# Reading an antibody interface with the RimO TRAM domain

The starting design is an antibody Fv set against the strands and loops of the TRAM domain of RimO, the ribosomal protein uS12 methylthiotransferase of Flavobacterium psychrophilum. All structures, and all judgments of whether binding rises, falls or holds, are computed rather than measured.

Target: QEKLGQTFRCIIDRKEGGHFVGRTEFDSPDVDNEVLIDATKHYVKTGEFVNIKIIEATEFDLYGEPA

Starting design: VH: EVQLVQSGAEVKKPGSSVKVSCKASGYTFTFYAISWVRQAPGQGLEWMGEILPEDGRAYYAQKFQGRVTITADESTSTAYMELSSLRSEDTAVYYCARVDLSFFEIDYWGQGTLVTVSS VL: NFMLTQPHSVSESPGKTVTISCTRSSGSIGRSFVQWYQQRPGSAPTTVIYRNNKRPSGVPDRFSGSIDSSSNSASLTISGLKTEDEADYYCQSSDRSLKIIVFGGGTKLTVL

Computed backbone of the complex, before any changes:
Amino acid sequence: QEKLGQTFRCIIDRKEGGHFVGRTEFDSPDVDNEVLIDATKHYVKTGEFVNIKIIEATEFDLYGEPA
Amino acid sequence: EVQLVQSGAEVKKPGSSVKVSCKASGYTFTFYAISWVRQAPGQGLEWMGEILPEDGRAYYAQKFQGRVTITADESTSTAYMELSSLRSEDTAVYYCARVDLSFFEIDYWGQGTLVTVSS
Amino acid sequence: NFMLTQPHSVSESPGKTVTISCTRSSGSIGRSFVQWYQQRPGSAPTTVIYRNNKRPSGVPDRFSGSIDSSSNSASLTISGLKTEDEADYYCQSSDRSLKIIVFGGGTKLTVL
Repeated sequence: QEKLGQTFRCIIDRKEGGHFVGRTEFDSPDVDNEVLIDATKHYVKTGEFVNIKIIEATEFDLYGEPA
Repeated sequence: EVQLVQSGAEVKKPGSSVKVSCKASGYTFTFYAISWVRQAPGQGLEWMGEILPEDGRAYYAQKFQGRVTITADESTSTAYMELSSLRSEDTAVYYCARVDLSFFEIDYWGQGTLVTVSS
Repeated sequence: NFMLTQPHSVSESPGKTVTISCTRSSGSIGRSFVQWYQQRPGSAPTTVIYRNNKRPSGVPDRFSGSIDSSSNSASLTISGLKTEDEADYYCQSSDRSLKIIVFGGGTKLTVL
């Protein structure tokens, strides 16, 4: 919730089910919220950092787009 | 403007197959998924499956796994749903629907295609 | 998989308020976004609420949506009921890991 509208440097871990899935550079993949980027509208390279603006959130996941 | 235009009504015999088309226009076809949702007379909406155009993969509800095939043709911006081994309980209106994968929401629906299965 | 359970029917008088519930059977209601669709007889559904509580352009502000984690449910609230609100209403959510969309069973709203 508090992260809406902010931009974070995220590493992209994988592509899954129409999304790229990553985390902020300070998060771990097993513990923290995942960051989801719509793969039908954007391309980001897995294994690399990219700046992601957070545009929506649920209790467990953040949704964003390349900044 | 976004439009999803489906093929016309069909009457089928039990045991046969039906293939319904859904022609999309007004947007970039590969930017959205297409879901298929059916509704039997007097009943609720039932999700059947969808195709993700960016990788061409289809995902199916467990109930329909093995009987439904969902495909897409990018060159014509058309999605297809084929249901095999038809039974009378497959009589329904079949909708295609555009899914915004950013948030997993349906924002546009086709007009529906009545498929009647009778002997 | 999870299910979304809605009451079969609700009714209320014009000018009053009705709330339609949508209870998730397993996993948190807050795990995914909830949408609400209105369907009049003979027509395709249309969106009245998306992403839990947002209204598309053209949907009156008397339609509202909410999430309640304690009851594990979503709600569609329609205030100032009009006869034109008489329709079937469906909630919808999804499961990202299973790549599925789930609809509730639908609720028939009657405006008496």

Binder residues are marked HC (heavy chain) or LC (light chain), and unmarked residues are the target's. Numbering is sequential along each chain.

In CDR-H3, HC F103 rests on I55, E56 and Y63, HC F104 meets H19, and HC D100 pairs with K41. LC F33 covers E56 through T58 and Y63, while LC R31 lies against F60. Basic side chains face two acidic areas: LC R51 and LC K54 pair with E56, and LC R96 with E16, E34 and D61.

## Trial 1: HC E54L, HC Y59S, LC S28V

HC E54 forms a salt bridge with K15, HC Y59 grazes G17, and LC S28 hydrogen-bonds to E59 and touches F60. The variant is predicted to engage the target about as strongly as the start, which remains the current lead.

HC L54 only brushes T40, HC S59 has no lasting contact, and LC V28 keeps F60. LC S69 picks up a hydrogen bond to E59 and HC L101 reaches T40, perhaps offsetting the lost polar contacts.

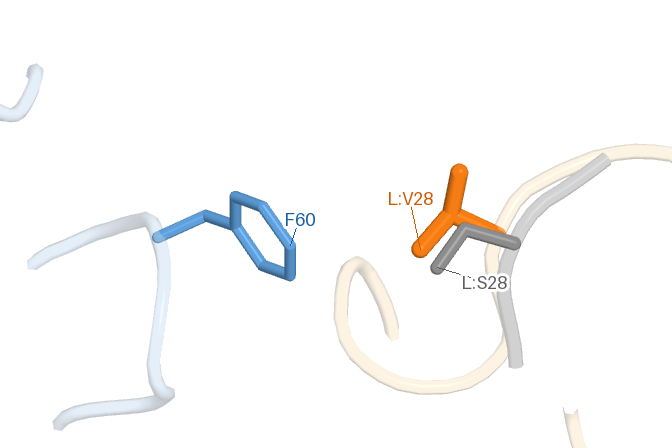
LC S28V beside F60, with the old binder laid onto the new pose, the old side chain gray, the new orange and the target blue. In every panel, a dashed line is a polar contact in that particular model; some don't hold up in repeat predictions, and the text doesn't count them.

## Trial 2: HC F31K, HC E54V

HC F31 hydrogen-bonds through its backbone to T40 and K41, and HC E54 pairs with K15. Together, these substitutions tend to improve predicted binding, and the variant becomes the current lead.

HC K31 keeps the backbone bonds and adds packing against K41, while HC V54 gives up the salt bridge and skims T40. The K15 pairing of HC E54 thus seems dispensable. Lysine's long hydrocarbon stem may supply useful packing, but neither substitution is tested alone.

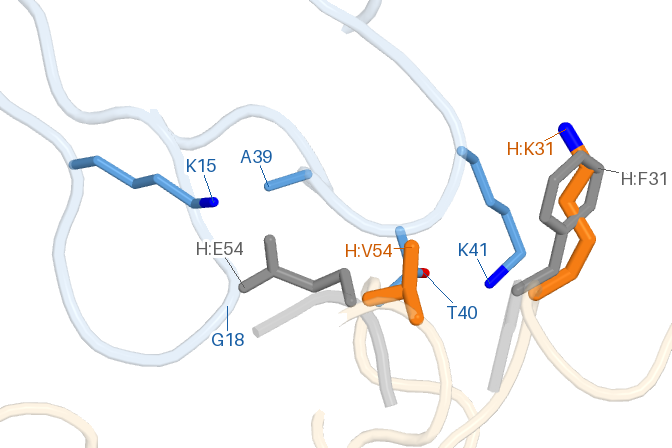
HC F31K and HC E54V with K15, G18, A39, T40 and K41.

## Trial 3: HC V99S, HC F104I

HC V99 has no stable target contact, whereas HC F104 lies against H19. In the predictions, this variant seems to bind far less strongly than the current lead and is set aside.

No reliable pose emerges, so new contacts cannot be read. Isoleucine may miss the ring-to-ring contact with histidine, or serine may unsettle the base of CDR-H3.

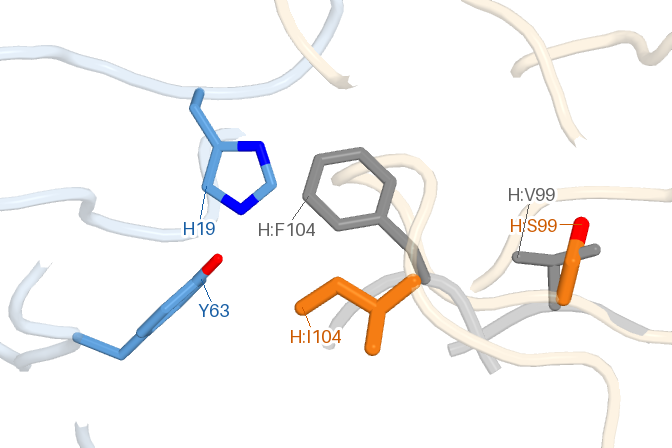
HC F104I and HC V99S laid onto the earlier pose, with H19 and Y63.

## Trial 4: LC R31S

LC R31 rests against F60. The computed outcome of shortening it to serine is a greatly destabilized complex, so arginine stays.

The variant cannot be placed with confidence. This lone substitution shows that the position matters, probably because serine is too short to cover the phenyl ring.

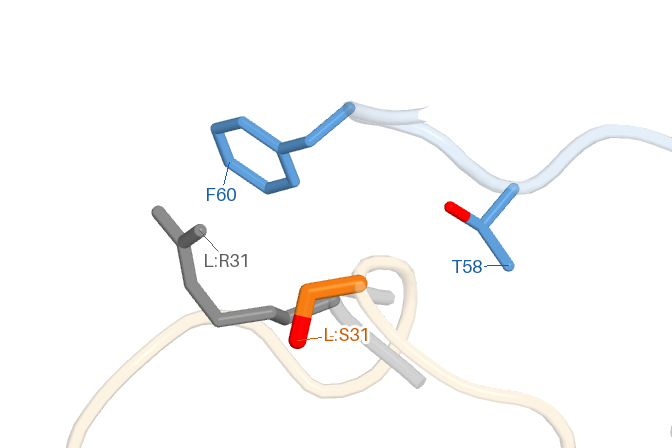
LC R31S laid onto the earlier pose, with T58 and F60.

## Trial 5: HC D100W, LC K54S

HC D100 pairs with K41 but sits near the like-charged D38, and LC K54 pairs with E56. The variant is expected to engage the target far less strongly than the current lead and is dropped.

Its placement is uncertain. Losing both salt bridges may outweigh any relief of repulsion, and tryptophan may also crowd the loop.

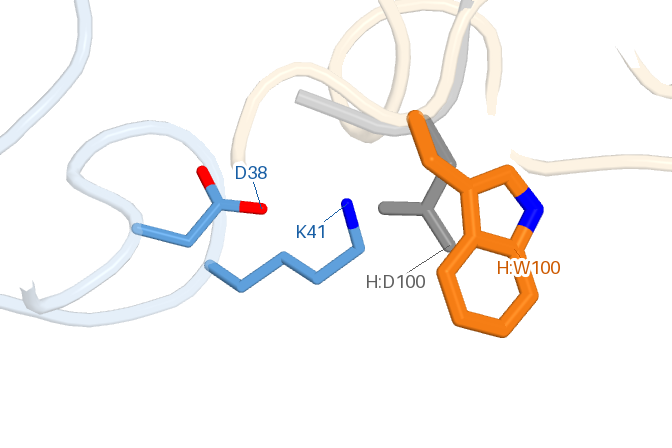
HC D100W laid onto the earlier pose, with D38 and K41.

## Trial 6: HC F103I, LC G30Y, LC R31V

HC F103 contacts I55, E56 and Y63, LC G30 bonds backbone to backbone with E59, and LC R31 touches F60. These substitutions tend to worsen modelled binding greatly, and none is kept.

No dependable structure separates their effects. The branched isoleucine and valine may fall short of the target's aromatic rings, while tyrosine may restrict a backbone that glycine leaves flexible.

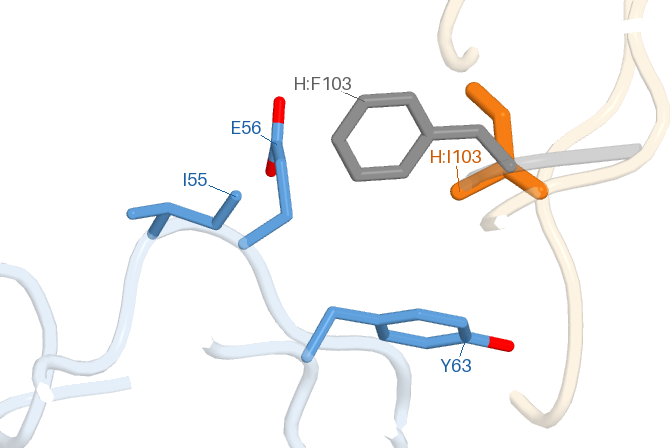
HC F103I laid onto the earlier pose, with I55, E56 and Y63.

## Trial 7: LC S28R, LC R51G

LC S28 touches F60, and LC R51 both packs against E56 and pairs with its charge. By prediction, the variant seems to bind far more weakly than the current lead, which stands.

The pose is unresolved. Glycine offers E56 neither charge nor side-chain packing, a plausible cause, though the bulky new arginine could contribute.

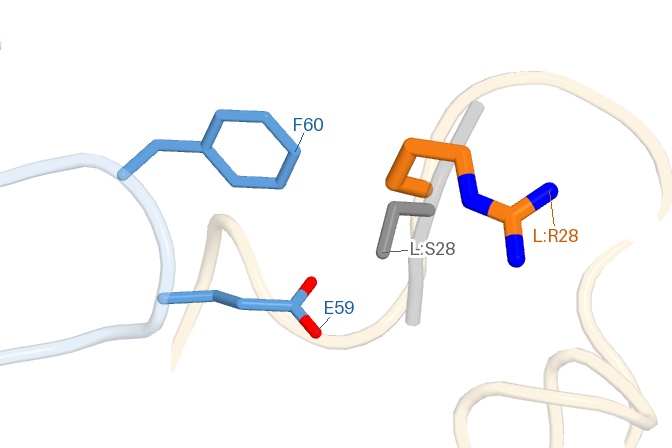
LC S28R laid onto the earlier pose, with E59 and F60.

## Trial 8: HC D100G, LC R96K, LC S97D

HC D100 pairs with K41, and LC S97 grazes E16. LC R96, though near the positive R14, bridges E16, E34 and D61 and touches L36. The predicted outcome is a much less stable complex, and the current lead is unchanged.

There is no trustworthy pose to inspect. Lysine keeps the charge but may not span several carboxylates as arginine's broad guanidinium does. An aspartate near E16 and the loss of K41's partner could also hurt.

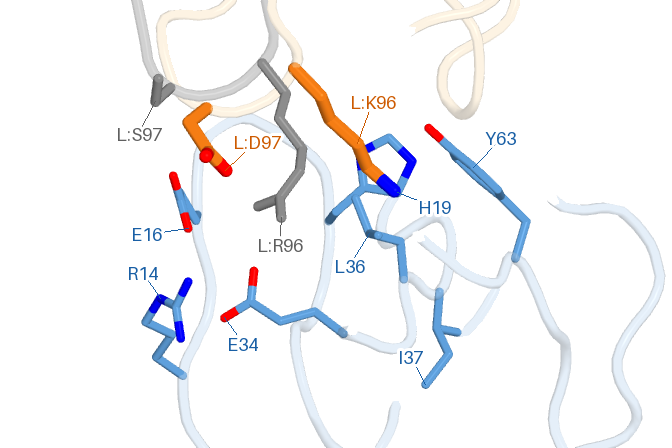
LC R96K and LC S97D laid onto the earlier pose, with target residues including R14, E16, E34 and L36.

## Trial 9: HC S102Y

HC S102 sits against D38, hydrogen-bonding to it through both backbone and side chain. The tyrosine variant is predicted to engage the target more strongly than the current lead and takes its place.

HC Y102 spreads across H19, L36, I37, D38 and Y63. Its backbone bonds to H19, and its hydroxyl to the backbones of L36 and G64. This fit against the strands plausibly outweighs the loss of HC K31's backbone bonds and HC Y32's contact with K41.

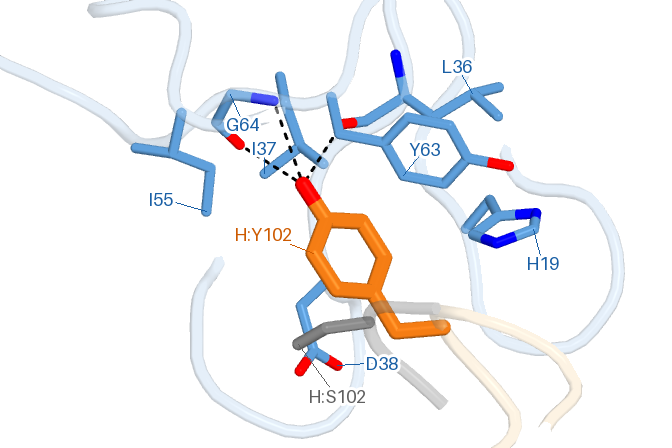
HC S102Y with target residues including H19, L36, D38, Y63 and G64.

## Trial 10: LC I100A

LC I100 makes no persistent contact with the target. Trimming it to alanine tends to worsen computed binding sharply, so the current lead stays.

The variant has no convincing pose, and direct contacts do not explain the result. In this sequence context, isoleucine may help support the binding loops.

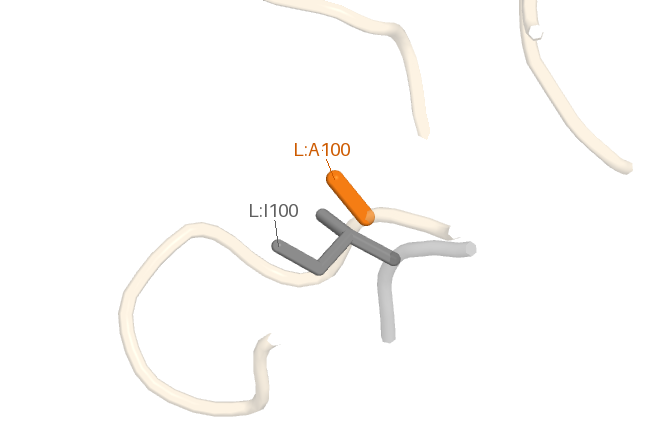
LC I100A laid onto the earlier pose, with no target residue close enough to draw.

## Trial 11: HC K31F, LC R96N

HC K31 now touches T40 and bonds to its backbone. LC R96 lies on H19 and L36 and pairs with E34 and D61. The modelled variant appears to bind far less strongly than the current lead and is discarded.

Its position on the target is unclear. Short, neutral asparagine probably serves the acidic cluster poorly, although the return to phenylalanine may share the cost.

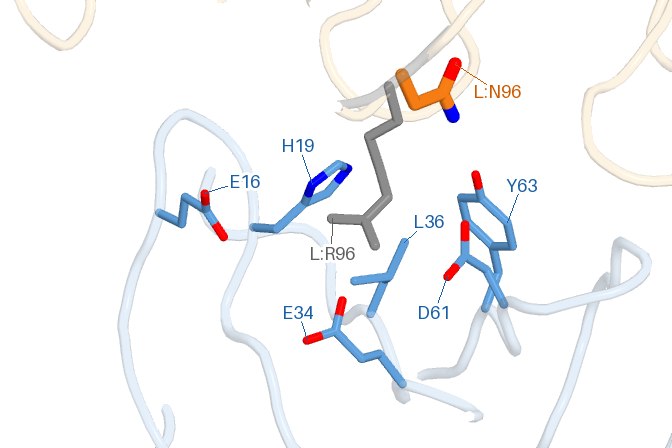
LC R96N laid onto the earlier pose, with target residues including H19, E34, L36 and D61.

## Trial 12: LC R31Y, LC F33G, LC K54N

LC R31 touches F60 and bonds through its backbone to T58, LC F33 covers A57, T58 and Y63, and LC K54 pairs with E56. The expected outcome is severe destabilization of the complex, and nothing carries forward.

No credible pose results. Removing a ring and a positive charge together may leave the stretch from E56 to T58 poorly covered.

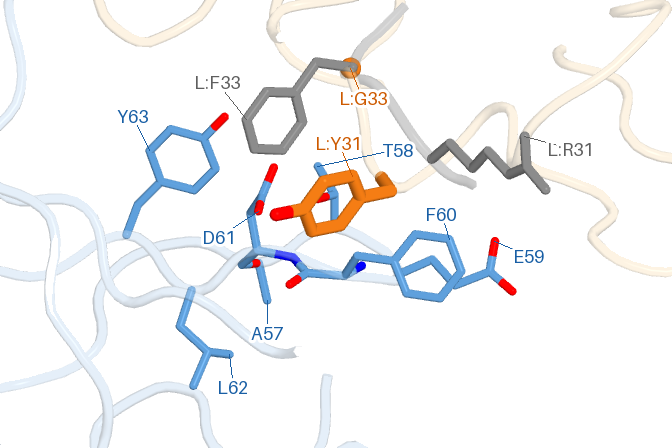
LC R31Y and LC F33G laid onto the earlier pose, with A57 through Y63.

## Trial 13: LC S28N, LC R31Y, LC F33L

LC S28 hydrogen-bonds to E59, LC R31 meets T58 and F60, and LC F33 covers A57, T58 and Y63. This variant is predicted to engage the target far less strongly than the current lead and is not retained.

The geometry is again uncertain. Leucine preserves hydrophobicity but lacks a flat ring. LC R31Y, shared with trial 12, is another suspect, though neither trial isolates it.

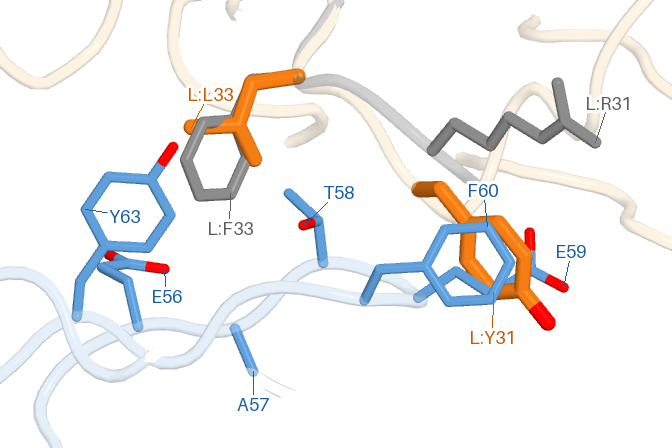
LC F33L and LC R31Y laid onto the earlier pose, with E56 through F60 and Y63.

## Trial 14: HC Y102P, LC K99H, LC I100A

HC Y102 lies across H19, L36 through D38 and Y63, LC K99 only brushes E16, and LC I100 has no steady partner on the target. This combination tends to improve predicted binding and becomes the current lead.

HC P102 keeps the backbone bond to H19 and the packing against D38, while HC K31 regains its backbone bonds to T40 and K41. LC H99 grazes G18, LC A100 makes no stable contact, and LC S28 and LC G30 lose their bonds to E59. Proline may stiffen CDR-H3 in a useful shape, but it cannot be credited alone. The contacts do not explain why LC I100A, so costly in trial 10, is tolerated here.

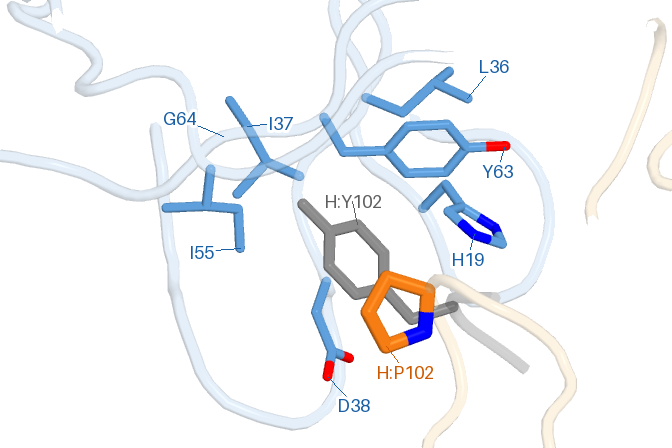
HC Y102P with target residues including H19, L36, D38 and Y63.

## Trial 15: HC F104L, LC S28K, LC G30L

HC F104 rests on H19, LC S28 touches F60, and LC G30 skims T58 through F60. In the predictions, the variant seems to bind less strongly than the current lead, which is kept.

LC K28 still meets F60 and LC L30 packs against E59, but both HC L104 and LC R96 lose steady contact with H19. Uncovering that histidine is a likely cost, consistent with trial 3.

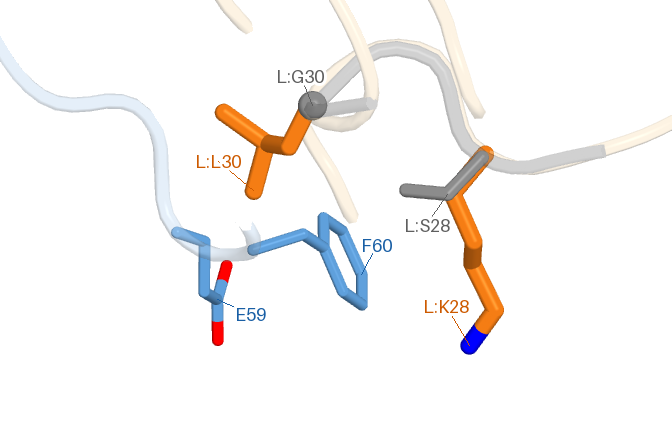
LC G30L and LC S28K with E59 and F60.

## The final design and what the target favors

The best design comes from trial 14 and differs from the start by HC F31K, HC E54V, HC S102P, LC K99H and LC I100A. It is predicted to bind far better than the start, with moderate confidence in its modelled interface.

Final design: VH: EVQLVQSGAEVKKPGSSVKVSCKASGYTFTKYAISWVRQAPGQGLEWMGEILPVDGRAYYAQKFQGRVTITADESTSTAYMELSSLRSEDTAVYYCARVDLPFFEIDYWGQGTLVTVSS VL: NFMLTQPHSVSESPGKTVTISCTRSSGSIGRSFVQWYQQRPGSAPTTVIYRNNKRPSGVPDRFSGSIDSSSNSASLTISGLKTEDEADYYCQSSDRSLHAIVFGGGTKLTVL

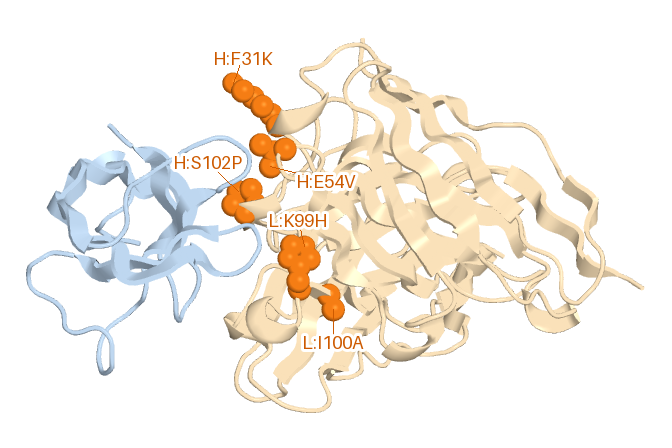
The final complex, with the target pale blue, the binder pale orange and side chains that differ from the start as orange spheres.

The predictions favor long, basic side chains facing the target's acids: LC R51 and LC K54 at E56, and LC R96 among E16, E34 and D61. LC R31, whose importance is tested alone, covers F60 and now also pairs with D61. K41 takes an acidic partner in HC D100.

They also favor aromatic rings at HC F103 and LC F33 around E56 and Y63, and at HC F104 against H19, though this evidence comes from combined substitutions. At HC position 102, tyrosine and proline both appear in improved designs, and both make a backbone bond to H19. HC K31 and HC V54 together suit the loop at T40 and K41.

The predictions argue against shortening the light-chain arginines, removing the charges that face E56 and K41, or exchanging the central rings for aliphatic side chains. Even a position without target contact, such as LC 100, is best judged together with the substitutions that accompany it.